# A minibinder on the loops of phosphoribosylanthranilate isomerase

The surface this binder covers is mostly loop, a mix of exposed backbone, nonpolar side chains and charged residues. It belongs to the target, N-(5'-phosphoribosyl)anthranilate isomerase from Leptospirillum ferrodiazotrophum.

Target sequence: MGLWIKICGITRPEDAIAVERSGADALGLIFSSRSSRTVSPERAALIVAPLSEHLEKVAVFTEPDWDRIEEVVERLGIDLIQWHGGPLSRDEDAKLGSFGVPWMHAIRWDGRSPLETPHTALRLLVEGRSAKGWGGTGEGWSYGALREVEWPLPVVLSGGLSPEGVAIALNSICSPGNPDGRRLFGVDVSSGVESRPGVKDEIRMNTFVKNVREWEALL

Starting binder, 92 residues: RTPEEEAESQRSIARQVMSIFERRIYRRLAKGEEFTEEELREAFEEYLRRQFGPDPESEGGVPKSVGEPLLRRELARMLEDFVRELARKVLR

Predicted complex (target, then binder):
């Protein structure tokens, strides 16, 4: 079994169908007041309706609106919560662990800070600082820094990935002597497979998945 | 973290993971699929390998790639409870 592949920021039903056809493992739906890729729960229901159960549905949140989170999780049959709202108190961590689905903690990682393990999270999603700053820039970062750390949870690599760059990024993390990549679980891509913000490019999605799978075959 | 806090953390993760598996099995049953007990255990093992990564070894139906010994024990216990529950109702 290979790396888990998530394509995030899906805003249109036709793009969700294309994600499924690409062979990705999961799609991401964003419920955030601050994202141009945000969808309403009503829109998200239309997006996921034609999908098979094999494609995992990930709901991304940045605000601790627990009633809304519960509604989205139940209404859409969410498989995984992605918390992208920054540090959580112990009580907030426990609350995320209480919705009856696993969650992963998205972190903006500076490459050097000690990491506190979330209490109830299943995985981490890790994005590092690029030369132009944090996330949303489409710019890659020094992915090889991941291999320098003993991660306390399985890691989804994120931030600036693309069809052209993903194999290079993975090579910098995994080597013949360390094929597990210090607990690398999967990869996450959004803008790198878009034609414009919020609109996925099916060819780029297909190529991204293909390049990850070809990389795995050479490992 | 205290040992008690770590144990509660691992039980929480186990419940989250198990909840998704149970939901998926009930949906497949609702669509008319049938399972032997062995098929259910195989499905669980495969499900865990997708969640935690591949591992050639398993113990109590739980791959060692799950990692934490307490988490593995909780998942194994929850699987046995689920199998027993379904055996009363639907399995052959």
């Amino acid at each position: 079994m290979g790396l888990w592949i998530k394509i995030c920021g899906i805003t249109r039903p036709e793009d969700a169908i294309a994600v499924e056809r690409s062979g990705a493992d999961a799609l991401g739906l964003i419920f955030s007041s601050r994202s141009s890729r945000t969808v309403s729960p009503e829109r998200a229901a239309l997006i996921v309706a034609p999908l098979s159960e094999h494609l995992e549905k990930v709901a991304v949140f940045t605000e601790p609106d627990w009633d809304r989170i519960e509604e989205v999780v139940e209404r859409l049959g969410i498989d995984l919560i992605q918390w992208h709202g920054g540090p959580l108190s112990r009580d907030e961590d426990a609350k995320l662990g209480s919705f009856g689905v696993p969650w992963m903690h998205a972190i903006r990682w500076d490459g050097r800070s000690p990491l506190e393990t979330p209490h109830t999270a299943l995985r981490l999603l890790v994005e590092g600082r690029s030369a132009k700053g944090w996330g949303g820039t489409g710019e890659g970062w020094s992915y090889g820094a991941l291999r320098e750390v003993e991660w306390p949870l399985p890691v989804v690599l994120s931030g600036g990935l693309s069809p052209e760059g993903v194999a290079i990024a993975l090579n910098s993390i995994c080597s013949p002597g360390n094929p597990d990549g210090r607990r690398l679980f999967g990869v996450d891509v959004s803008s790198g497979v878009e034609s414009r913000p919020g609109v996925k490019d099916e060819i780029r999605m297909n190529t991204f998945v293909k390049n990850v799978r070809e990389w795995e075959a050479l490992l | 973290r205290t040992p008690e806090e770590e144990a509660e953390s691992q039980r929480s993760i186990a419940r989250q993971v198990m909840s998704i598996f149970e939901r998926r099995i009930y949906r497949r049953l609702a669509k008319g699929e049938e399972f032997t007990e062995e098929e259910l255990r195989e499905a669980f093992e495969e499900y865990l390998r997708r969640q935690f990564g591949p591992d050639p070894e398993s113990e109590g139906g739980v791959p060692k790639s799950v990692g934490e010994p307490l988490l593995r024990r909780e998942l194994a216990r929850m699987l046995e409870d689920f199998v027993r529950e379904l055996a009363r109702k639907v399995l052959r």

The binder's first helix runs past target residues H119 to A121, across G100 to P102, and on toward D79 and E53. Its second helix ends near target L122 and R123. Each trial makes replacements in the working design, the best one so far. All structures and binding outcomes here are computed, not measured, and may be mistaken.

## Helix 1 and the end of helix 2

What happens when helix 1 takes S12→H, Q16→M and R27→K? Predicted binding is far weaker, and the starting design stays. Binder Q16 lies against target G97, V101 and P102 and hydrogen-bonds to the backbone of W103 and T120. Methionine has no amide to make those bonds. That may contribute, but the variant cannot be placed reliably, and the other replacements may share the blame.

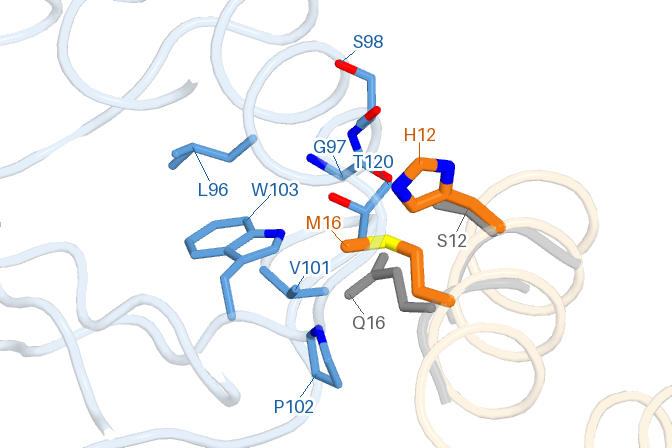
Q16→M and S12→H overlaid on the earlier pose near target P102, W103 and T120, with old side chains gray, new ones orange and target residues blue. Each close-up shows one of several predicted models, with close polar atoms joined by dashes; the text goes by what most predictions agree on, which may be fewer bonds.

How does the binder fare with I13→K and I20→S in helix 1 and F52→Y in helix 2? The modelled interface improves, and all three enter the working design. Binder K13 rests on target T120 and L122, where isoleucine touched T120 and A121, while binder Y52 keeps the L122 contact and V17 gains one. Binder S20 gives up packing against target D79 and P102 but forms a backbone-to-backbone hydrogen bond with G100, perhaps because a smaller residue lets the helix settle closer. Binder R23 also moves its salt bridge from target D79 to E74.

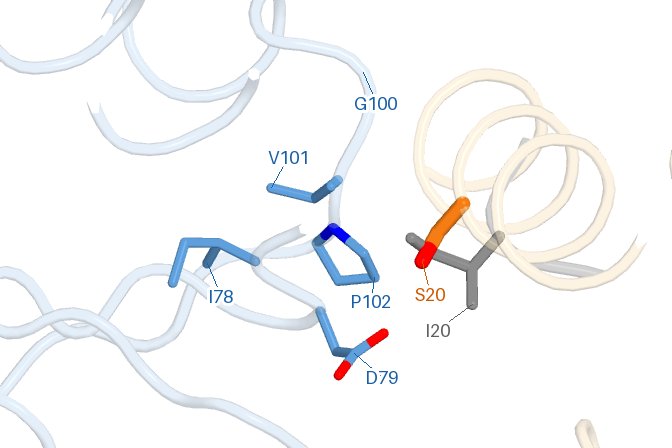
I20→S beside target D79, G100, V101 and P102.

What follows from E5→D and S19→A in helix 1, with R50→N in helix 2? The variant is predicted to bind much more weakly and is dropped. Binder D5 keeps the salt bridge to target R90, but alanine lacks the hydroxyl that bonded to target G100. The short N50 loses arginine's hydrogen bond to the target's H54 backbone and only grazes F185. Either missing bond could matter.

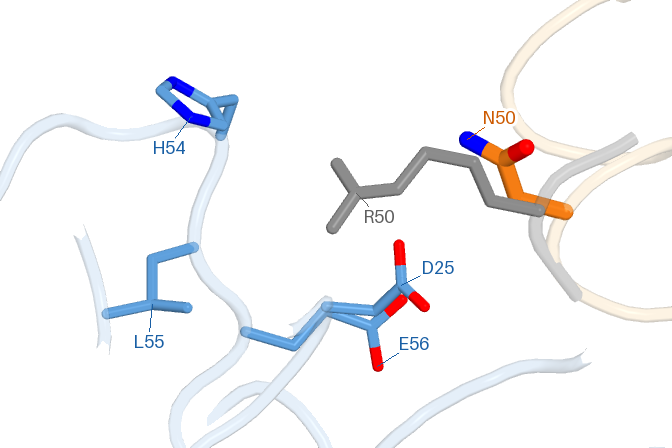
R50→N near target D25, H54 and E56.

What if Q16→E, S20→R and Y52→K add charges across both helices? This variant underperforms badly in silico, with no dependable placement. The old binder residues sit against nonpolar target side chains, including V101, P102 and L122. Burying charges there is probably costly, and arginine may not fit where serine approaches the target backbone.

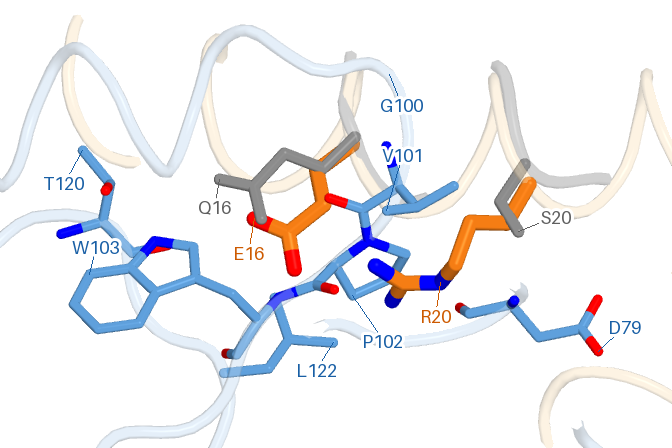
Q16→E and S20→R overlaid on the earlier pose near target G100, P102 and W103.

Do S12→T and R28→I in helix 1, with Y47→E in helix 2, make a difference? Predicted binding is weaker, so none is kept. Binder positions 12 and 28 still touch target T120 and E53, respectively, while position 47 loses a glancing contact with target P102. Binder Q16 trades its hydrogen bond to target W103 for one to G97. These small shifts do not clearly explain the result.

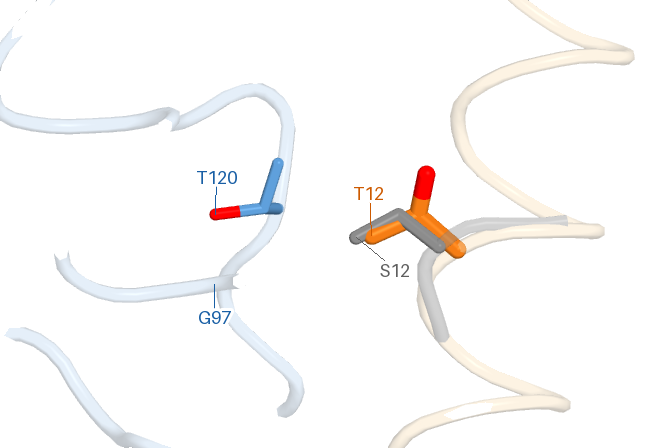
S12→T beside target G97 and T120.

## The polar face of helix 1

What comes of S19→L, R23→H and R27→N, on successive turns of the helix? The design is predicted to bind far worse, and its position on the target becomes uncertain. In the working design, binder S19 bonds to the target's G100 backbone, binder R23 pairs with target E74, and binder R27 pairs with target E53 and D79. Removing a hydroxyl and two long, positive side chains plausibly leaves this partly acidic surface short of partners.

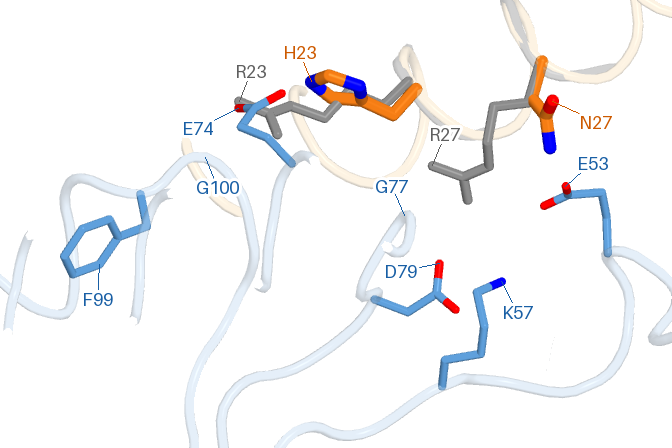
R23→H and R27→N overlaid on the earlier pose near target E53, E74 and D79.

How about S12→A, V17→S and R27→K? Predicted binding is much weaker, with no trustworthy pose. Alanine offers target T120 a smaller neighbour, and serine puts a polar group where valine met target L122. Lysine keeps the charge at binder position 27, but may not span target E53 and D79 as arginine's broad tip does. Both trials containing R27→K fare poorly, though neither isolates it.

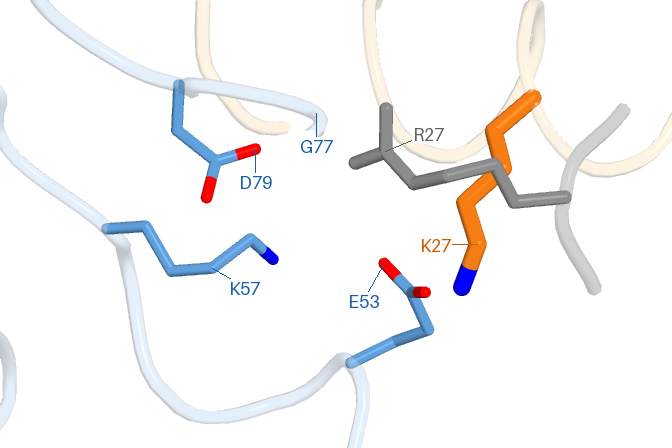
R27→K overlaid on the earlier pose near target E53, K57, G77 and D79.

What is the effect of R1→L at the binder's start, with Q16→L and R24→T in helix 1? The variant underperforms by a wide margin in silico, and its contacts cannot be read reliably. Binder R1 only brushes the target, so the other two are likelier causes. Leucine cannot reproduce glutamine's side-chain hydrogen bonds, and threonine cannot replace the salt bridge from binder R24 to target D79.

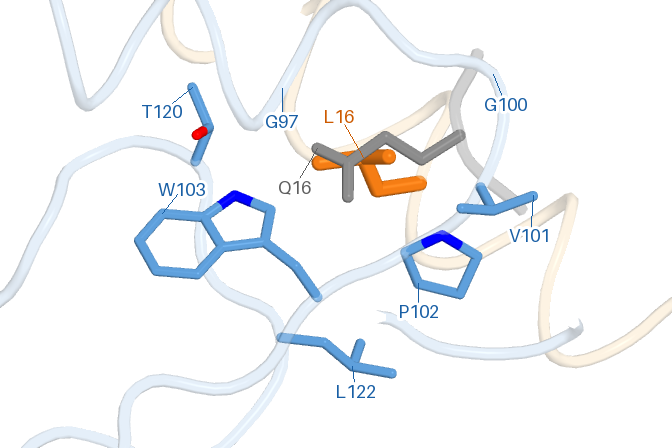
Q16→L near target G97, P102, W103 and T120.

## Helix 3 and the preceding loop

Where do E68→S in the loop and L70→E and V83→I in helix 3 leave the binder? It is predicted to bind more tightly, and all three join the working design. None of these positions holds a lasting contact with the target, before or after. Binder K13 gains contact with target A121, while binder Q16 loses its bond to target W103. The contacts do not explain the gain; an effect on the binder's own fold is possible.

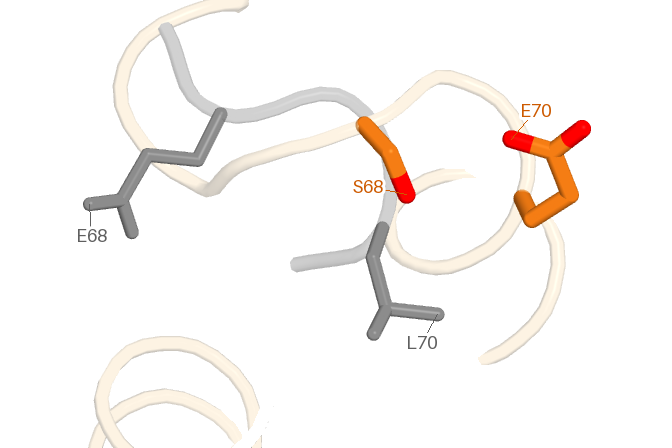
E68→S and L70→E, with the old binder overlaid on the new pose and no target residue close enough to draw.

## The flanks of the interface

What do E8→D and K13→E in helix 1, plus Y52→H in helix 2, bring? Predicted binding is far weaker, and no reliable pose emerges. Binder K13 lies along target T120, A121 and L122, and binder Y52 also covers L122. Glutamate shortens the side chain and reverses its charge, while histidine offers a smaller, more polar ring, so poorer cover of this patch is one possible cause.

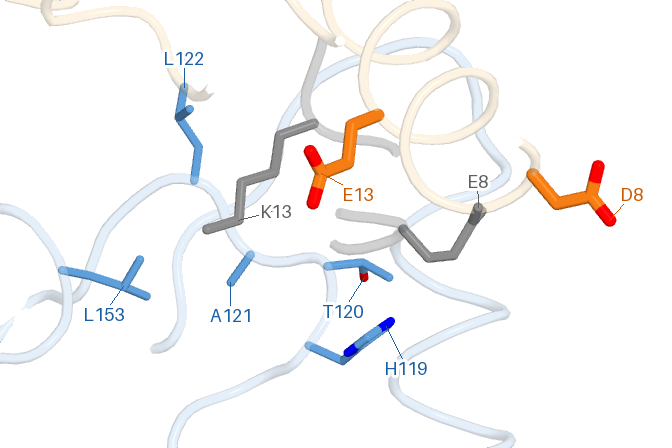
K13→E and E8→D overlaid on the earlier pose near target H119, T120, A121 and L122.

How does the design respond to E8→Y, R23→K and R28→L in helix 1? Predicted binding is essentially unchanged, and the working design stays. Binder Y8 adds packing against target H119 and T120, and binder L28 still touches target E53. Binder K23 keeps the hydrogen bond to the target's F99 backbone but loses contact with E74 and G100. Gains and losses may cancel.

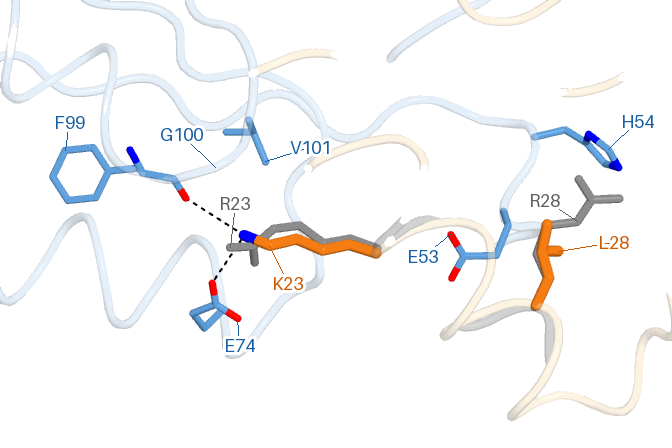
R23→K and R28→L near target E53, E74, F99 and G100.

What results from R24→Q in helix 1, with R50→K and Q51→R in helix 2? The modelled interface deteriorates sharply. Binder R51 gains a salt bridge to target E56 and contact with F185, but binder positions 24 and 50 lose their bridges to target D79 and D25, respectively. The new pair apparently cannot compensate. Although lysine keeps the positive charge at position 50, it merely skims target W4.

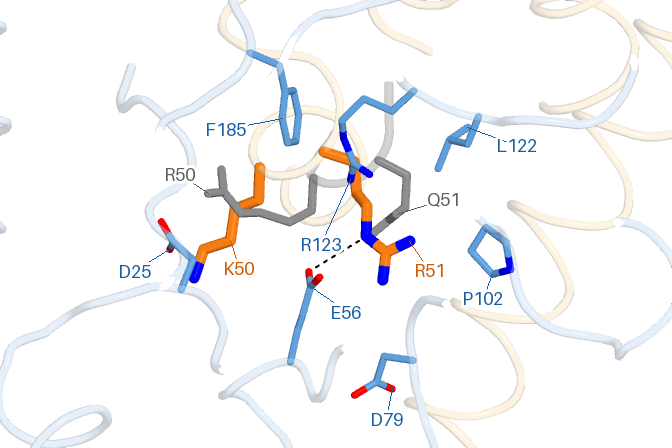
Q51→R and R50→K near target D25, E56, R123 and F185.

What about S9→A and R23→E in helix 1, alongside Q51→M in helix 2? This variant is predicted to bind much worse. Binder M51 keeps its backbone bond to target R123 and adds packing against P102. However, binder A9 loses serine's hydrogen bond to the target's H119 backbone, and binder E23 holds no stable contact. Unlike arginine or lysine, glutamate cannot donate side-chain hydrogen bonds to backbone carbonyls, and target E74 may repel it.

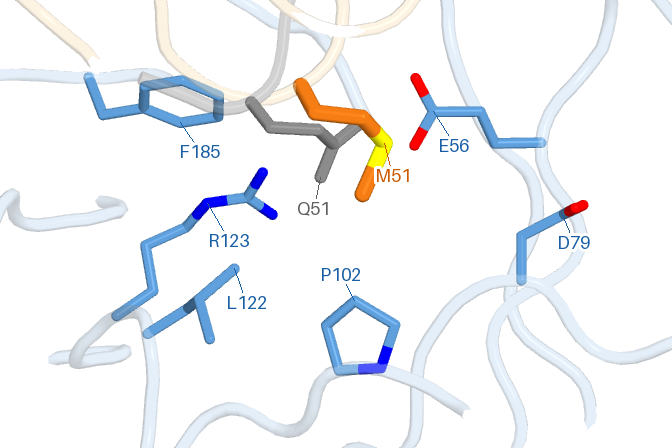
Q51→M near target P102, L122 and R123.

## The binder's loops and the middle of helix 1

What changes with P56→I and E57→G in the loop after helix 2, and L79→F in helix 3? The variant outperforms the working design in silico and takes its place. None of these positions touches the target steadily, before or after, but nearby binder P54 now rests against target P154 and R183. Binder Q16 regains its bond to target W103, while binder K13 leaves target A121. Removing a proline and adding a glycine may let the loop reshape, though F79 could also contribute through the fold.

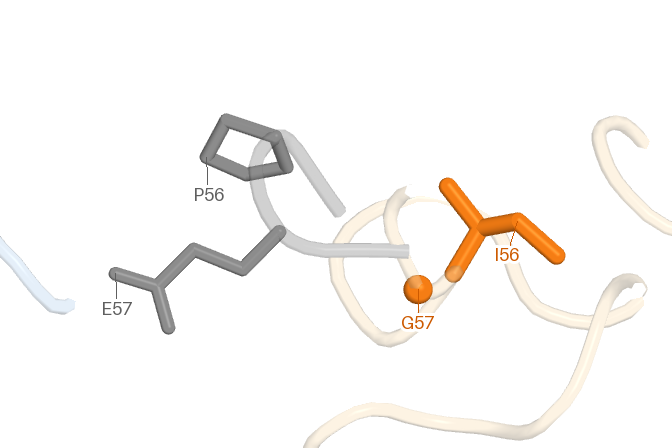
P56→I and E57→G, with the old binder overlaid on the new pose and no target residue close enough to draw.

How do R1→M and S68→A in the loops, with S20→G in helix 1, turn out? The variant is predicted to bind more weakly and is set aside. The new methionine touches target H119. Binder G20 keeps the backbone bond to target G100 but loses packing against V101 and P102, and binder P54 loses target P154 and R183. Glycine may leave a gap and loosen the helix, although its effect is not isolated.

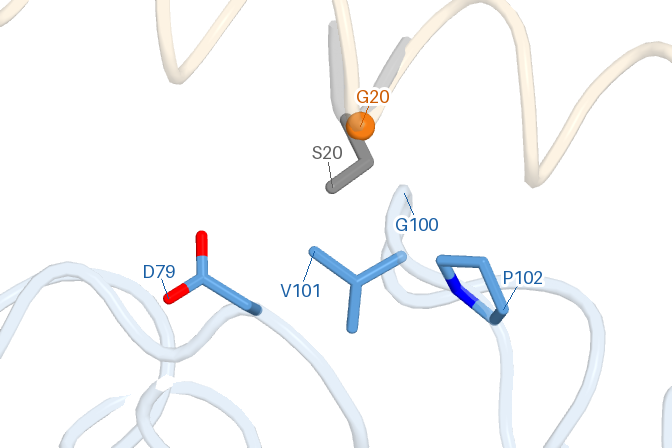
S20→G beside target G100, V101 and P102.

## The whole interface

The best design carries I13→K, I20→S, F52→Y, P56→I, E57→G, E68→S, L70→E, L79→F and V83→I. It is predicted to bind far better than the start, with a confidently modelled interface.

Final sequence: RTPEEEAESQRSKARQVMSSFERRIYRRLAKGEEFTEEELREAFEEYLRRQYGPDIGSEGGVPKSVGSPELRRELARMFEDFIRELARKVLR

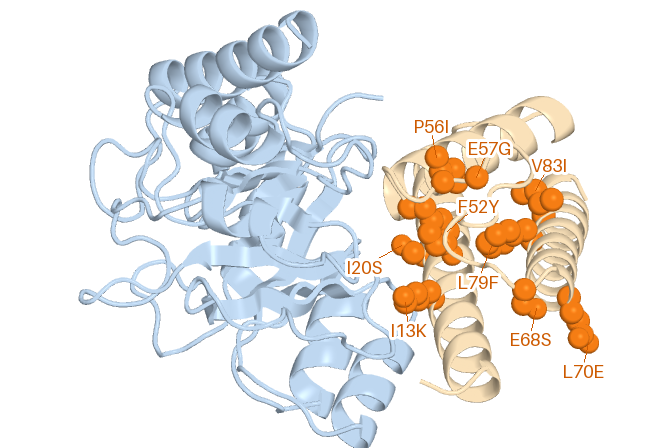
The final complex, with the target pale blue, the binder pale orange and side chains that differ from the start as orange spheres.

The predictions favor a helix that hydrogen-bonds to the target's exposed backbone, using serine at binder positions 9 and 19, glutamine at 16 and a long, positive side chain at 23. Serine suits position 20, against target V101 and P102, while binder K13 and V17 supply hydrocarbon to cover target L122. Binder R24, R27 and K31 meet the acidic patch of target E53 and D79, and binder R50 pairs with target D25. Farther along, binder Q51 bonds to target R123, and binder P54 and D55 engage target P154 and R183.

Because the replacements come in groups, these preferences are inferences. The predictions argue against trading hydrogen-bonding side chains for nonpolar ones, shortening the arginines at 24, 27 and 50, or placing acids at 13, 16 and 23. They also favor attention to the binder's long loop and third helix, where replacements can help without touching the target.